Designing a minibinder against Sphingopyxis sigma-70 region 4

Our target is region 4 of sigma-70 from Sphingopyxis.

Target sequence: MRRRDLSKVSDEDAERRMRIALSKMSARQGDILFAIRFDKTPFDELAARHGITVEEVTEDFARALGIWSRCLHARLPWLVWPWL

Starting binder sequence: SIPEEFKDRFKKVKREKLDILEEFKSNGISEEKYEQAENMFDKVTDVFEDAIDDFFDENADIMSDEDLEDVFEEILEEYIDIFKDILEQIIIQ

Modelled complex:
């Protein structure tokens, strides 16, 4: 019963959700999201890397997080993202 | 739309993290670092408030209370982890 809720997704389903999320964000947003979350990259470095301000890094990170969060917590992953 | 209990729990965590940021400010971090961290935290908070609202709107009438609780705790843990990233990558480094 509880296995049908999306809170406990298989590794394969999690990977699919990640790919959908990445397809909905820009390359810059994706790089910024993963650099902050997984590589612990300083915001100043990301600003320099992309030729943008730290404020723009902040905006890109927040937007990427929104896309990421919706994909991970959506009830049915194939229903959420064609229209967002 | 979300049950008041969950909204209150999120607000308490948000307040705790804001208090920590203000403590760093009072202890002499640069205005630039404080503004960067506070701005990022505000934006992240907006993202998570929206994500929580969307989650409950989609699932509250079809998931058990136990499963709703489990997913809310996952969302809350992610929010807390992002706050740790903000501290580590903007203020502490």
């Amino acid at each position: 019963m509880r296995r049908r809720d999306l809170s406990k997704v298989s590794d394969e389903d999690a990977e699919r959700r990640m790919r959908i999320a990445l397809s909905k964000m820009s390359a810059r947003q994706g790089d910024i999201l993963f650099a902050i979350r997984f590589d612990k990259t300083p915001f100043d470095e990301l600003a320099a890397r992309h030729g943008i301000t730290v404020e723009e890094v902040t905006e890109d990170f927040a937007r990427a997080l929104g896309i990421w969060s919706r994909c991970l917590h959506a009830r049915l992953p194939w229903l959420v993202w064609p229209w967002l | 739309s979300i049950p008041e209990e969950f909204k209150d729990r999120f607000k308490k965590v948000k307040r705790e993290k804001l208090d920590i940021l203000e403590e760093f400010k009072s202890n002499g971090i640069s205005e630039e670092k404080y503004e960067q961290a506070e701005n990022m935290f505000d934006k992240v908070t907006d993202v998570f408030e929206d994500a929580i609202d969307d989650f409950f709107d989609e699932n509250a009438d079809i998931m058990s209370d136990e499963d709703l609780e489990d997913v809310f705790e996952e969302i809350l843990e992610e929010y807390i982890d992002i706050f740790k990233d903000i501290l580590e990558q903007i203020i502490i480094q």

All structures and changes in binding here are computer predictions, not laboratory measurements.

We begin with a candidate carrying the binder mutations V47H and D85S. V47 rests against the target's A62 and L65, while D85 forms salt bridges with its R37 and K40. The modelled interface deteriorates sharply, so the starting sequence remains our working design. No reliable pose emerges. Crowding by histidine, the loss of aspartate's charge, or both could be responsible.

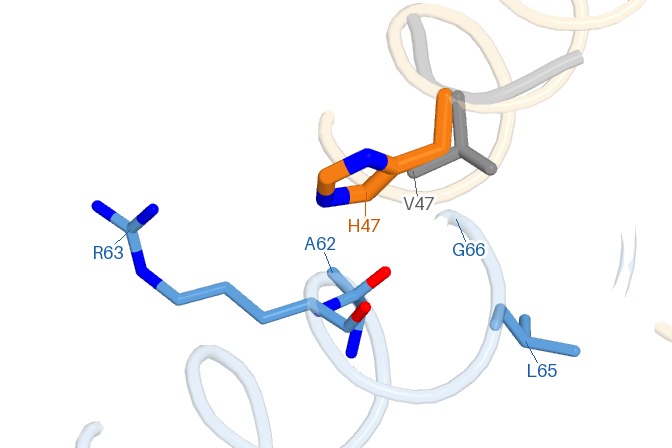
V47H, overlaid on the earlier pose, with the old side chain gray, the new one orange and target residues A62, L65 and G66 blue. The close-ups each come from a single predicted structure, whose polar contacts are dashed; the discussion ignores those that don't recur across predictions.

Next come I75M and Q89L, both in the binder's third helix. I75 touches the target's H73; Q89 lies against its I36, K40 and F43 and hydrogen-bonds to the I36 backbone. The pair is computed to be favorable and enters the working design. Methionine still meets H73, and leucine keeps glutamine's neighbors without the hydrogen bond. A largely nonpolar patch may suit leucine better, though either mutation could supply the gain.

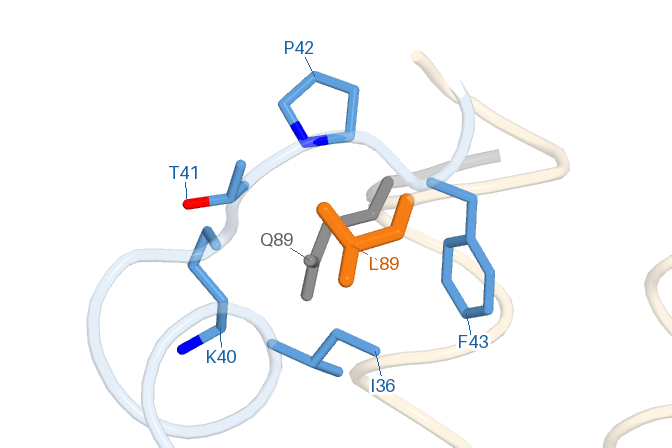
Q89L beside target residues I36, K40 and F43.

Now consider I90V, which shortens a binder side chain leaning on the target's F43. The modelled interface deteriorates, and we keep isoleucine. Valine makes no consistent target contact, presumably because it falls short of the aromatic ring.

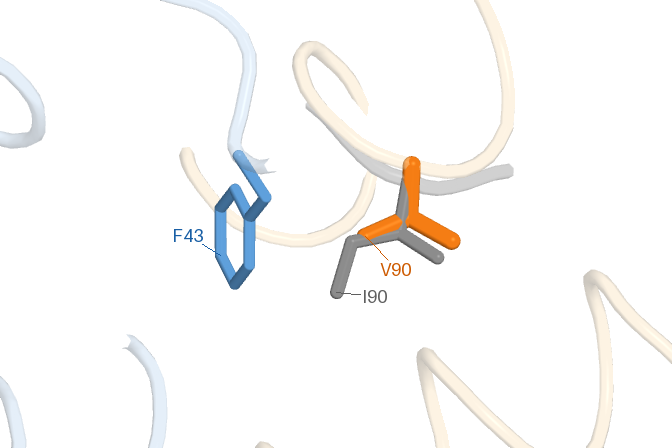
I90V near target residue F43.

What about M75V, replacing the methionine that lies against the target's H73? This is computed to be strongly unfavorable, and methionine stays. The binder has no dependable pose. Since isoleucine also worked here, branching alone is an unlikely explanation; valine may simply be too short.

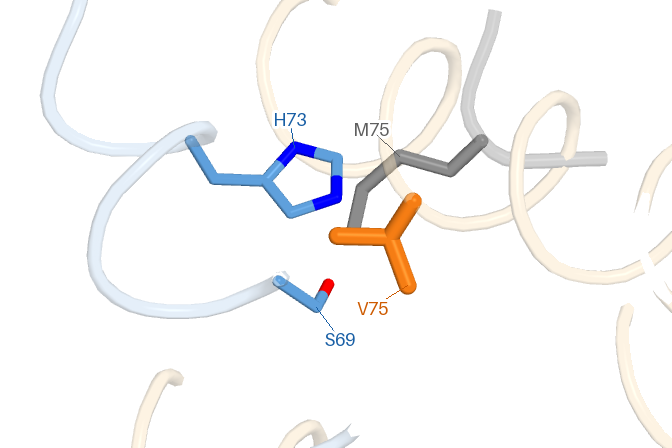
M75V with target residues S69 and H73.

In the second helix, N39R replaces an asparagine hydrogen-bonded to the target's E55. The modelled interface is about as good as before, and the working design stands. Although its charge complements glutamate, arginine finds no lasting partner, and the binder's K43 loses a salt bridge to E55. These polar contacts appear dispensable.

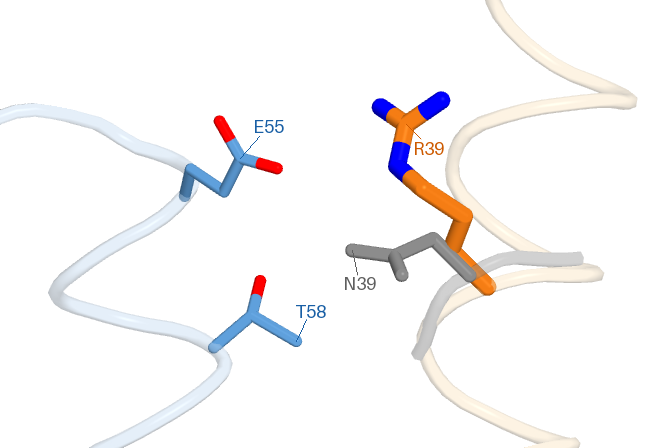
N39R with target residues E55 and T58.

The mutation E78R reverses the charge of a binder residue that hydrogen-bonds to the target's H73. Here the modelled interface deteriorates badly, so glutamate remains. Arginine holds no stable contact with the target. It probably cannot replace glutamate as a hydrogen-bond acceptor, and positive charge may fit poorly near this arginine-rich stretch of the target.

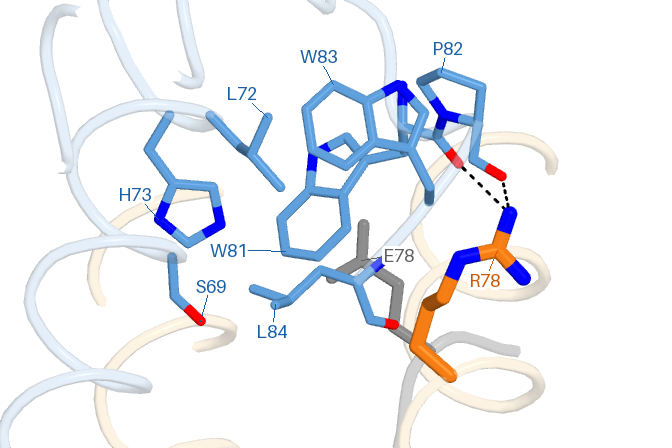
E78R with target residues including S69, L72 and H73.

Our next candidate combines V44Y and E58M. V44 touches the target's L65, and E58 lies along its R75, hydrogen-bonding to the backbone. The combination is computed to be highly unfavorable and is dropped. It yields no trustworthy pose. Tyrosine may be too bulky for valine's place, and methionine cannot make glutamate's hydrogen bond, but we cannot separate the effects.

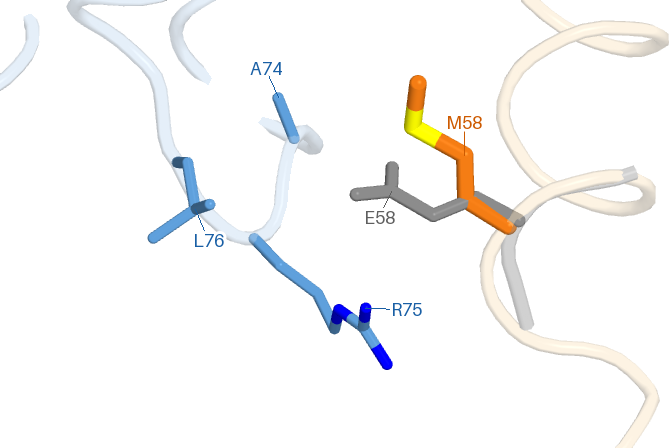
E58M, overlaid on the earlier pose, near target residues A74, R75 and L76.

With E74S, we shorten a binder residue that only grazes the target's H73. The modelled interface holds roughly level, and the mutation is not adopted. Serine's contact is just as faint, suggesting that this position contributes little.

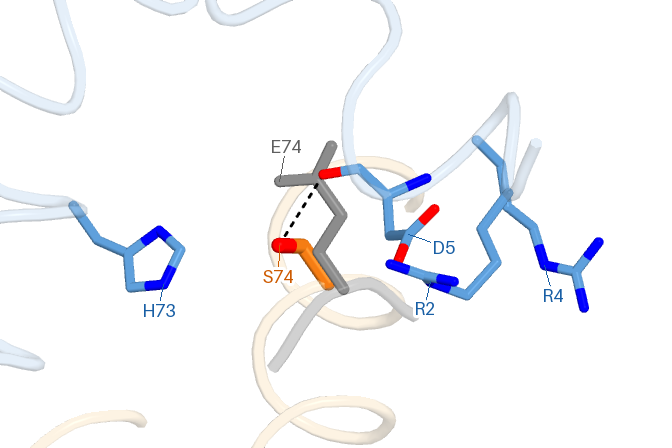
E74S with target residues R2, R4, D5 and H73.

Take A51S together with I82F. A51 just brushes the target's S69 and R70, whereas I82 nestles against its R37, F61 and L65. This candidate is computed to be unfavorable, and we set it aside. Yet serine gains a hydrogen bond to S69, phenylalanine retains isoleucine's partners, and the binder's E88 reaches the target's K40. The contacts do not explain the decline.

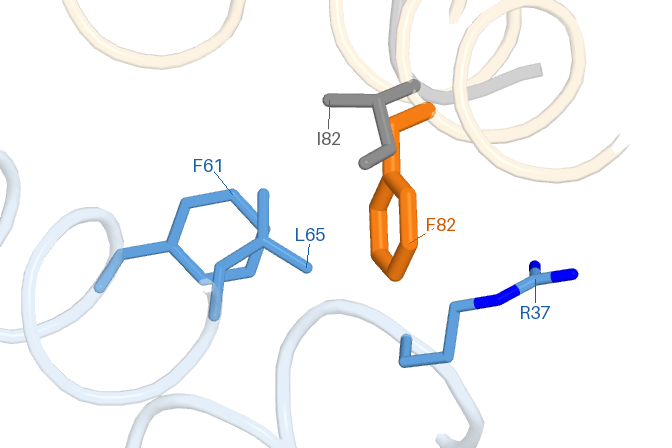
I82F against target residues R37, F61 and L65.

We turn to V47I and M75N, changing the valine against the target's A62 and L65 and the methionine against its H73. The modelled interface deteriorates severely, and neither mutation is kept. No convincing pose forms. Asparagine, like valine earlier, may be too short at binder position 75, so we cannot assume that the extra bulk at 47 is to blame.

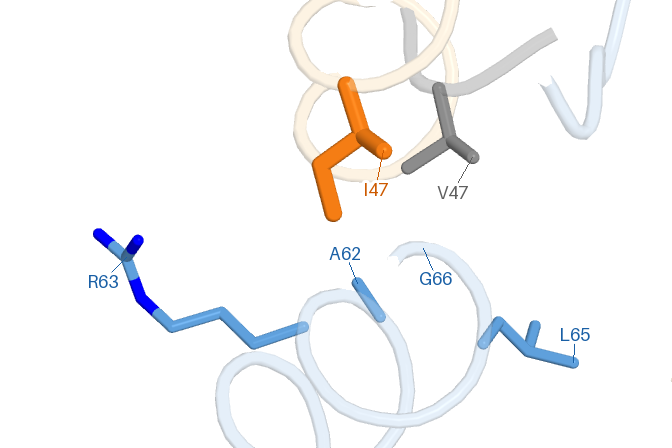
V47I with target residues A62, L65 and G66.

Another candidate replaces acidic residues through D54I and E78N. D54 forms a salt bridge with the target's R70, and E78 has its hydrogen bond to H73. A large deterioration of the modelled interface follows, leaving the working design as it was. The binder's placement becomes uncertain. Isoleucine cannot form the salt bridge, though losing E78 might be enough, given the result with arginine there.

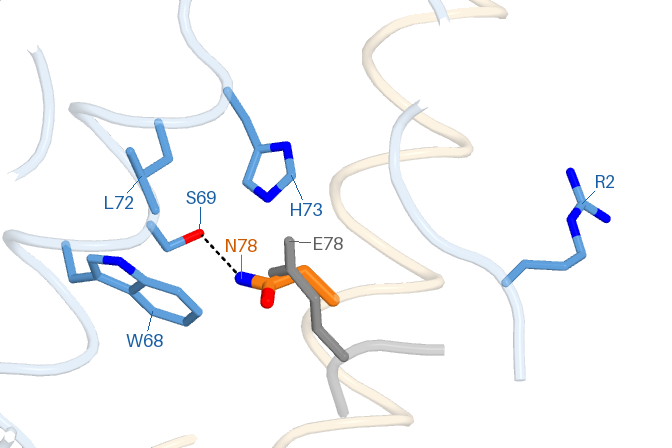
E78N with target residues including W68, S69 and H73.

Then there is F48Y, adding a hydroxyl to a binder ring that contacts the target's L65. The modelled interface improves, and tyrosine joins the working design. It touches both L65 and S69, while the binder's V47 gains contact with the target's G66, and E74 settles against H73. Tyrosine plausibly suits this boundary between nonpolar and polar surface, although no new hydrogen bond is evident.

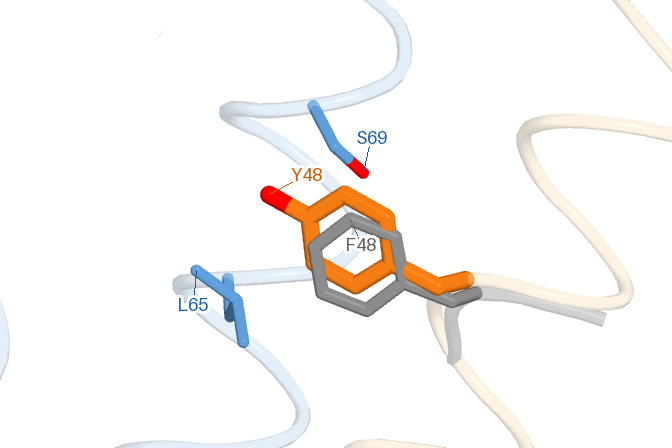
F48Y beside target residues L65 and S69.

On that background we pair E74S with I82A. E74 now rests on the target's H73, and I82 on its R37, F61 and L65. The computed effect is roughly neutral, so we retain both old residues. Serine only skims H73, and alanine only skims L65. The binder's K43 and V47 lose some packing, but its D50 and A51 engage the target's R70, and E78 hydrogen-bonds to S69. Those gains may offset the losses.

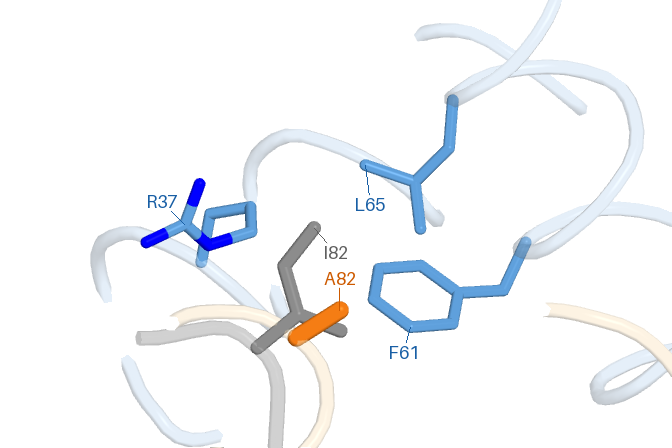
I82A with target residues R37, F61 and L65.

Back in the second helix, we try M40A and A51V. M40 lies across the target's F43, T58 and F61, while A51 scarcely reaches its S69 and R70. Together they are computed to be favorable, and both go into the working design. Valine now presses against S69 and R70, whereas alanine only brushes F43 and T58. The binder gains a salt bridge from K33 to the target's D44, and contacts from Q36 to V54 and V44 to F61. Its N39 loses the hydrogen bond to E55, and K43 and V47 shed some packing. Redistributing bulk may seat the helix better, but neither mutation is tested alone.

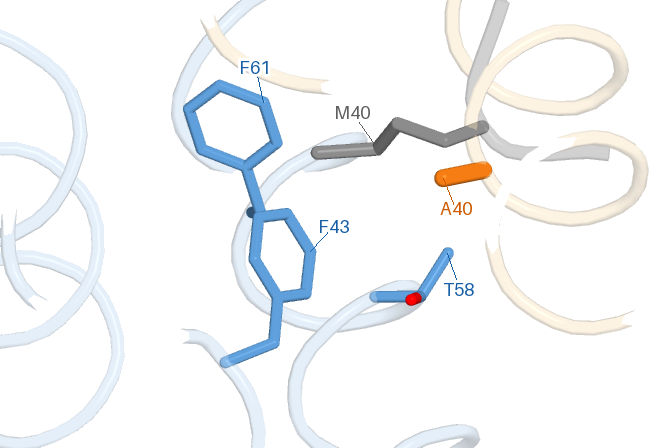
M40A with target residues F43, T58 and F61.

Consider Y48D, replacing a tyrosine that by now only lightly touches the target's W68 and S69. The mutation is computed to be very unfavorable, and tyrosine stays. The binder adopts a different pose, with no sustained target contact from aspartate. Perhaps the ring supports the binder's own structure, or a charge is poorly tolerated near the nonpolar interface.

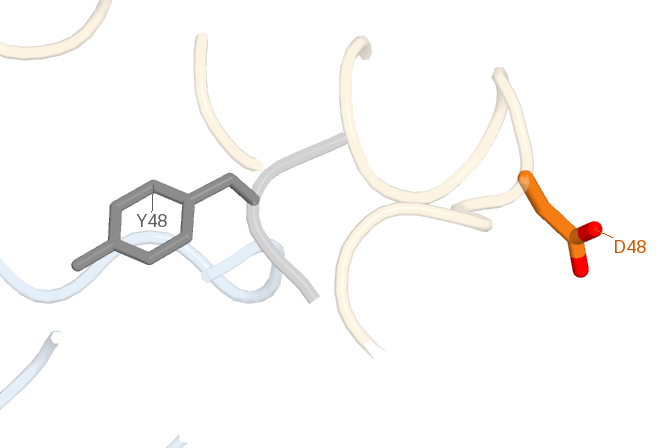
Y48D, with the old binder overlaid on the new pose and no target residue close enough to draw.

The mutations F55L and N59Q come at the far end of the second helix. F55 makes glancing contact with the target's H73 and R75, and N59 with R75. The modelled interface neither improves nor deteriorates appreciably, and we keep the working design. Leucine meets H73 and A74; glutamine lies along A74, R75 and L76, hydrogen-bonding to the R75 backbone; and the binder's I62 reaches L76. Extra contacts at this edge seem to add little.

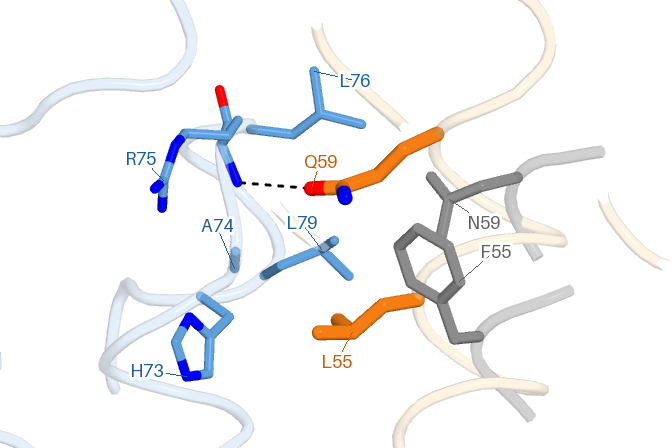
F55L and N59Q with target residues H73, A74, R75 and L76.

We return to the isoleucine against the target's F43 with I90L. The computed result is essentially a tie, and isoleucine is retained. Leucine preserves the contact that valine lost, suggesting that reach matters. Elsewhere, the binder's K33 loses its salt bridge to D44, and L89 loses its contact with P42 and its backbone hydrogen bond to F43.

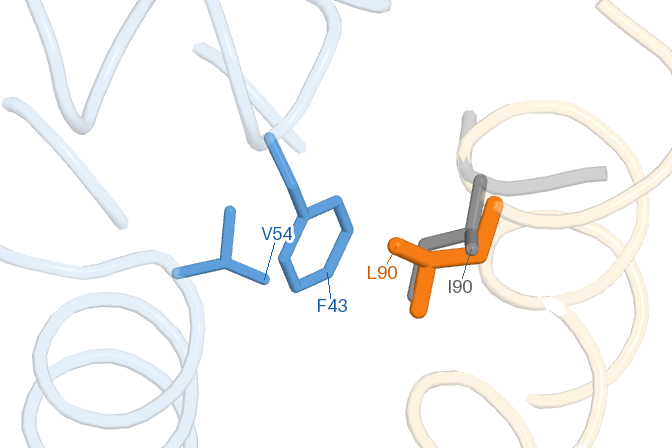
I90L with target residues F43 and V54.

The best design overall carries M40A, F48Y, A51V, I75M and Q89L. Its modelled interface is greatly improved over the start and is predicted with confidence.

Final binder sequence: SIPEEFKDRFKKVKREKLDILEEFKSNGISEEKYEQAENAFDKVTDVYEDVIDDFFDENADIMSDEDLEDVFEEMLEEYIDIFKDILELIIIQ

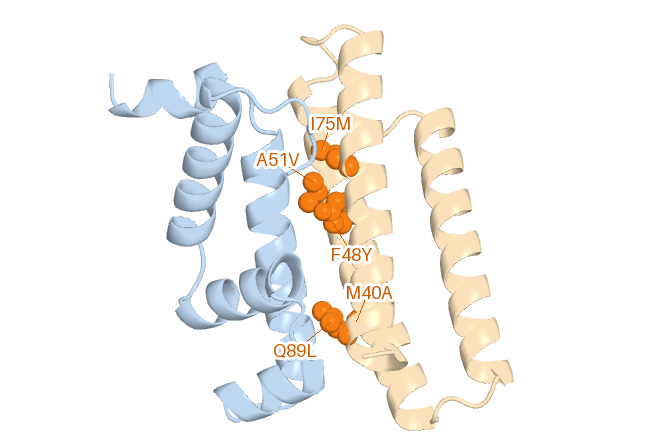
The final complex, with the target pale blue, the binder pale orange and side chains that differ from the start as orange spheres.

So what does this target want? The predictions favor nonpolar side chains along the binder's second and third helices. V44 and V47 cover the target's F61, A62 and L65, and V51 meets its S69 and R70. I82 lies against R37, F61 and L65, though alanine there is tolerated alongside E74S. L89 covers I36 and the loop from K40 to P42, while position 90 needs isoleucine or leucine to reach F43. Position 75 favors a longer nonpolar residue against H73, and position 48 an aromatic ring, preferably tyrosine.

Around that packing, the predictions favor glutamate at binder position 78 for the target's H73. The design also keeps D54 opposite R70 and D85 opposite R37 and K40, although neither is tested alone.

The clearest things to avoid, by these predictions, are valine at binder positions 75 or 90, arginine at 78 and aspartate at 48. Larger residues at 44, 47 and 82 are suspect, but appear only in paired mutations. Changes at 39, 55, 59 and 74 make little computed difference, even when they add contacts.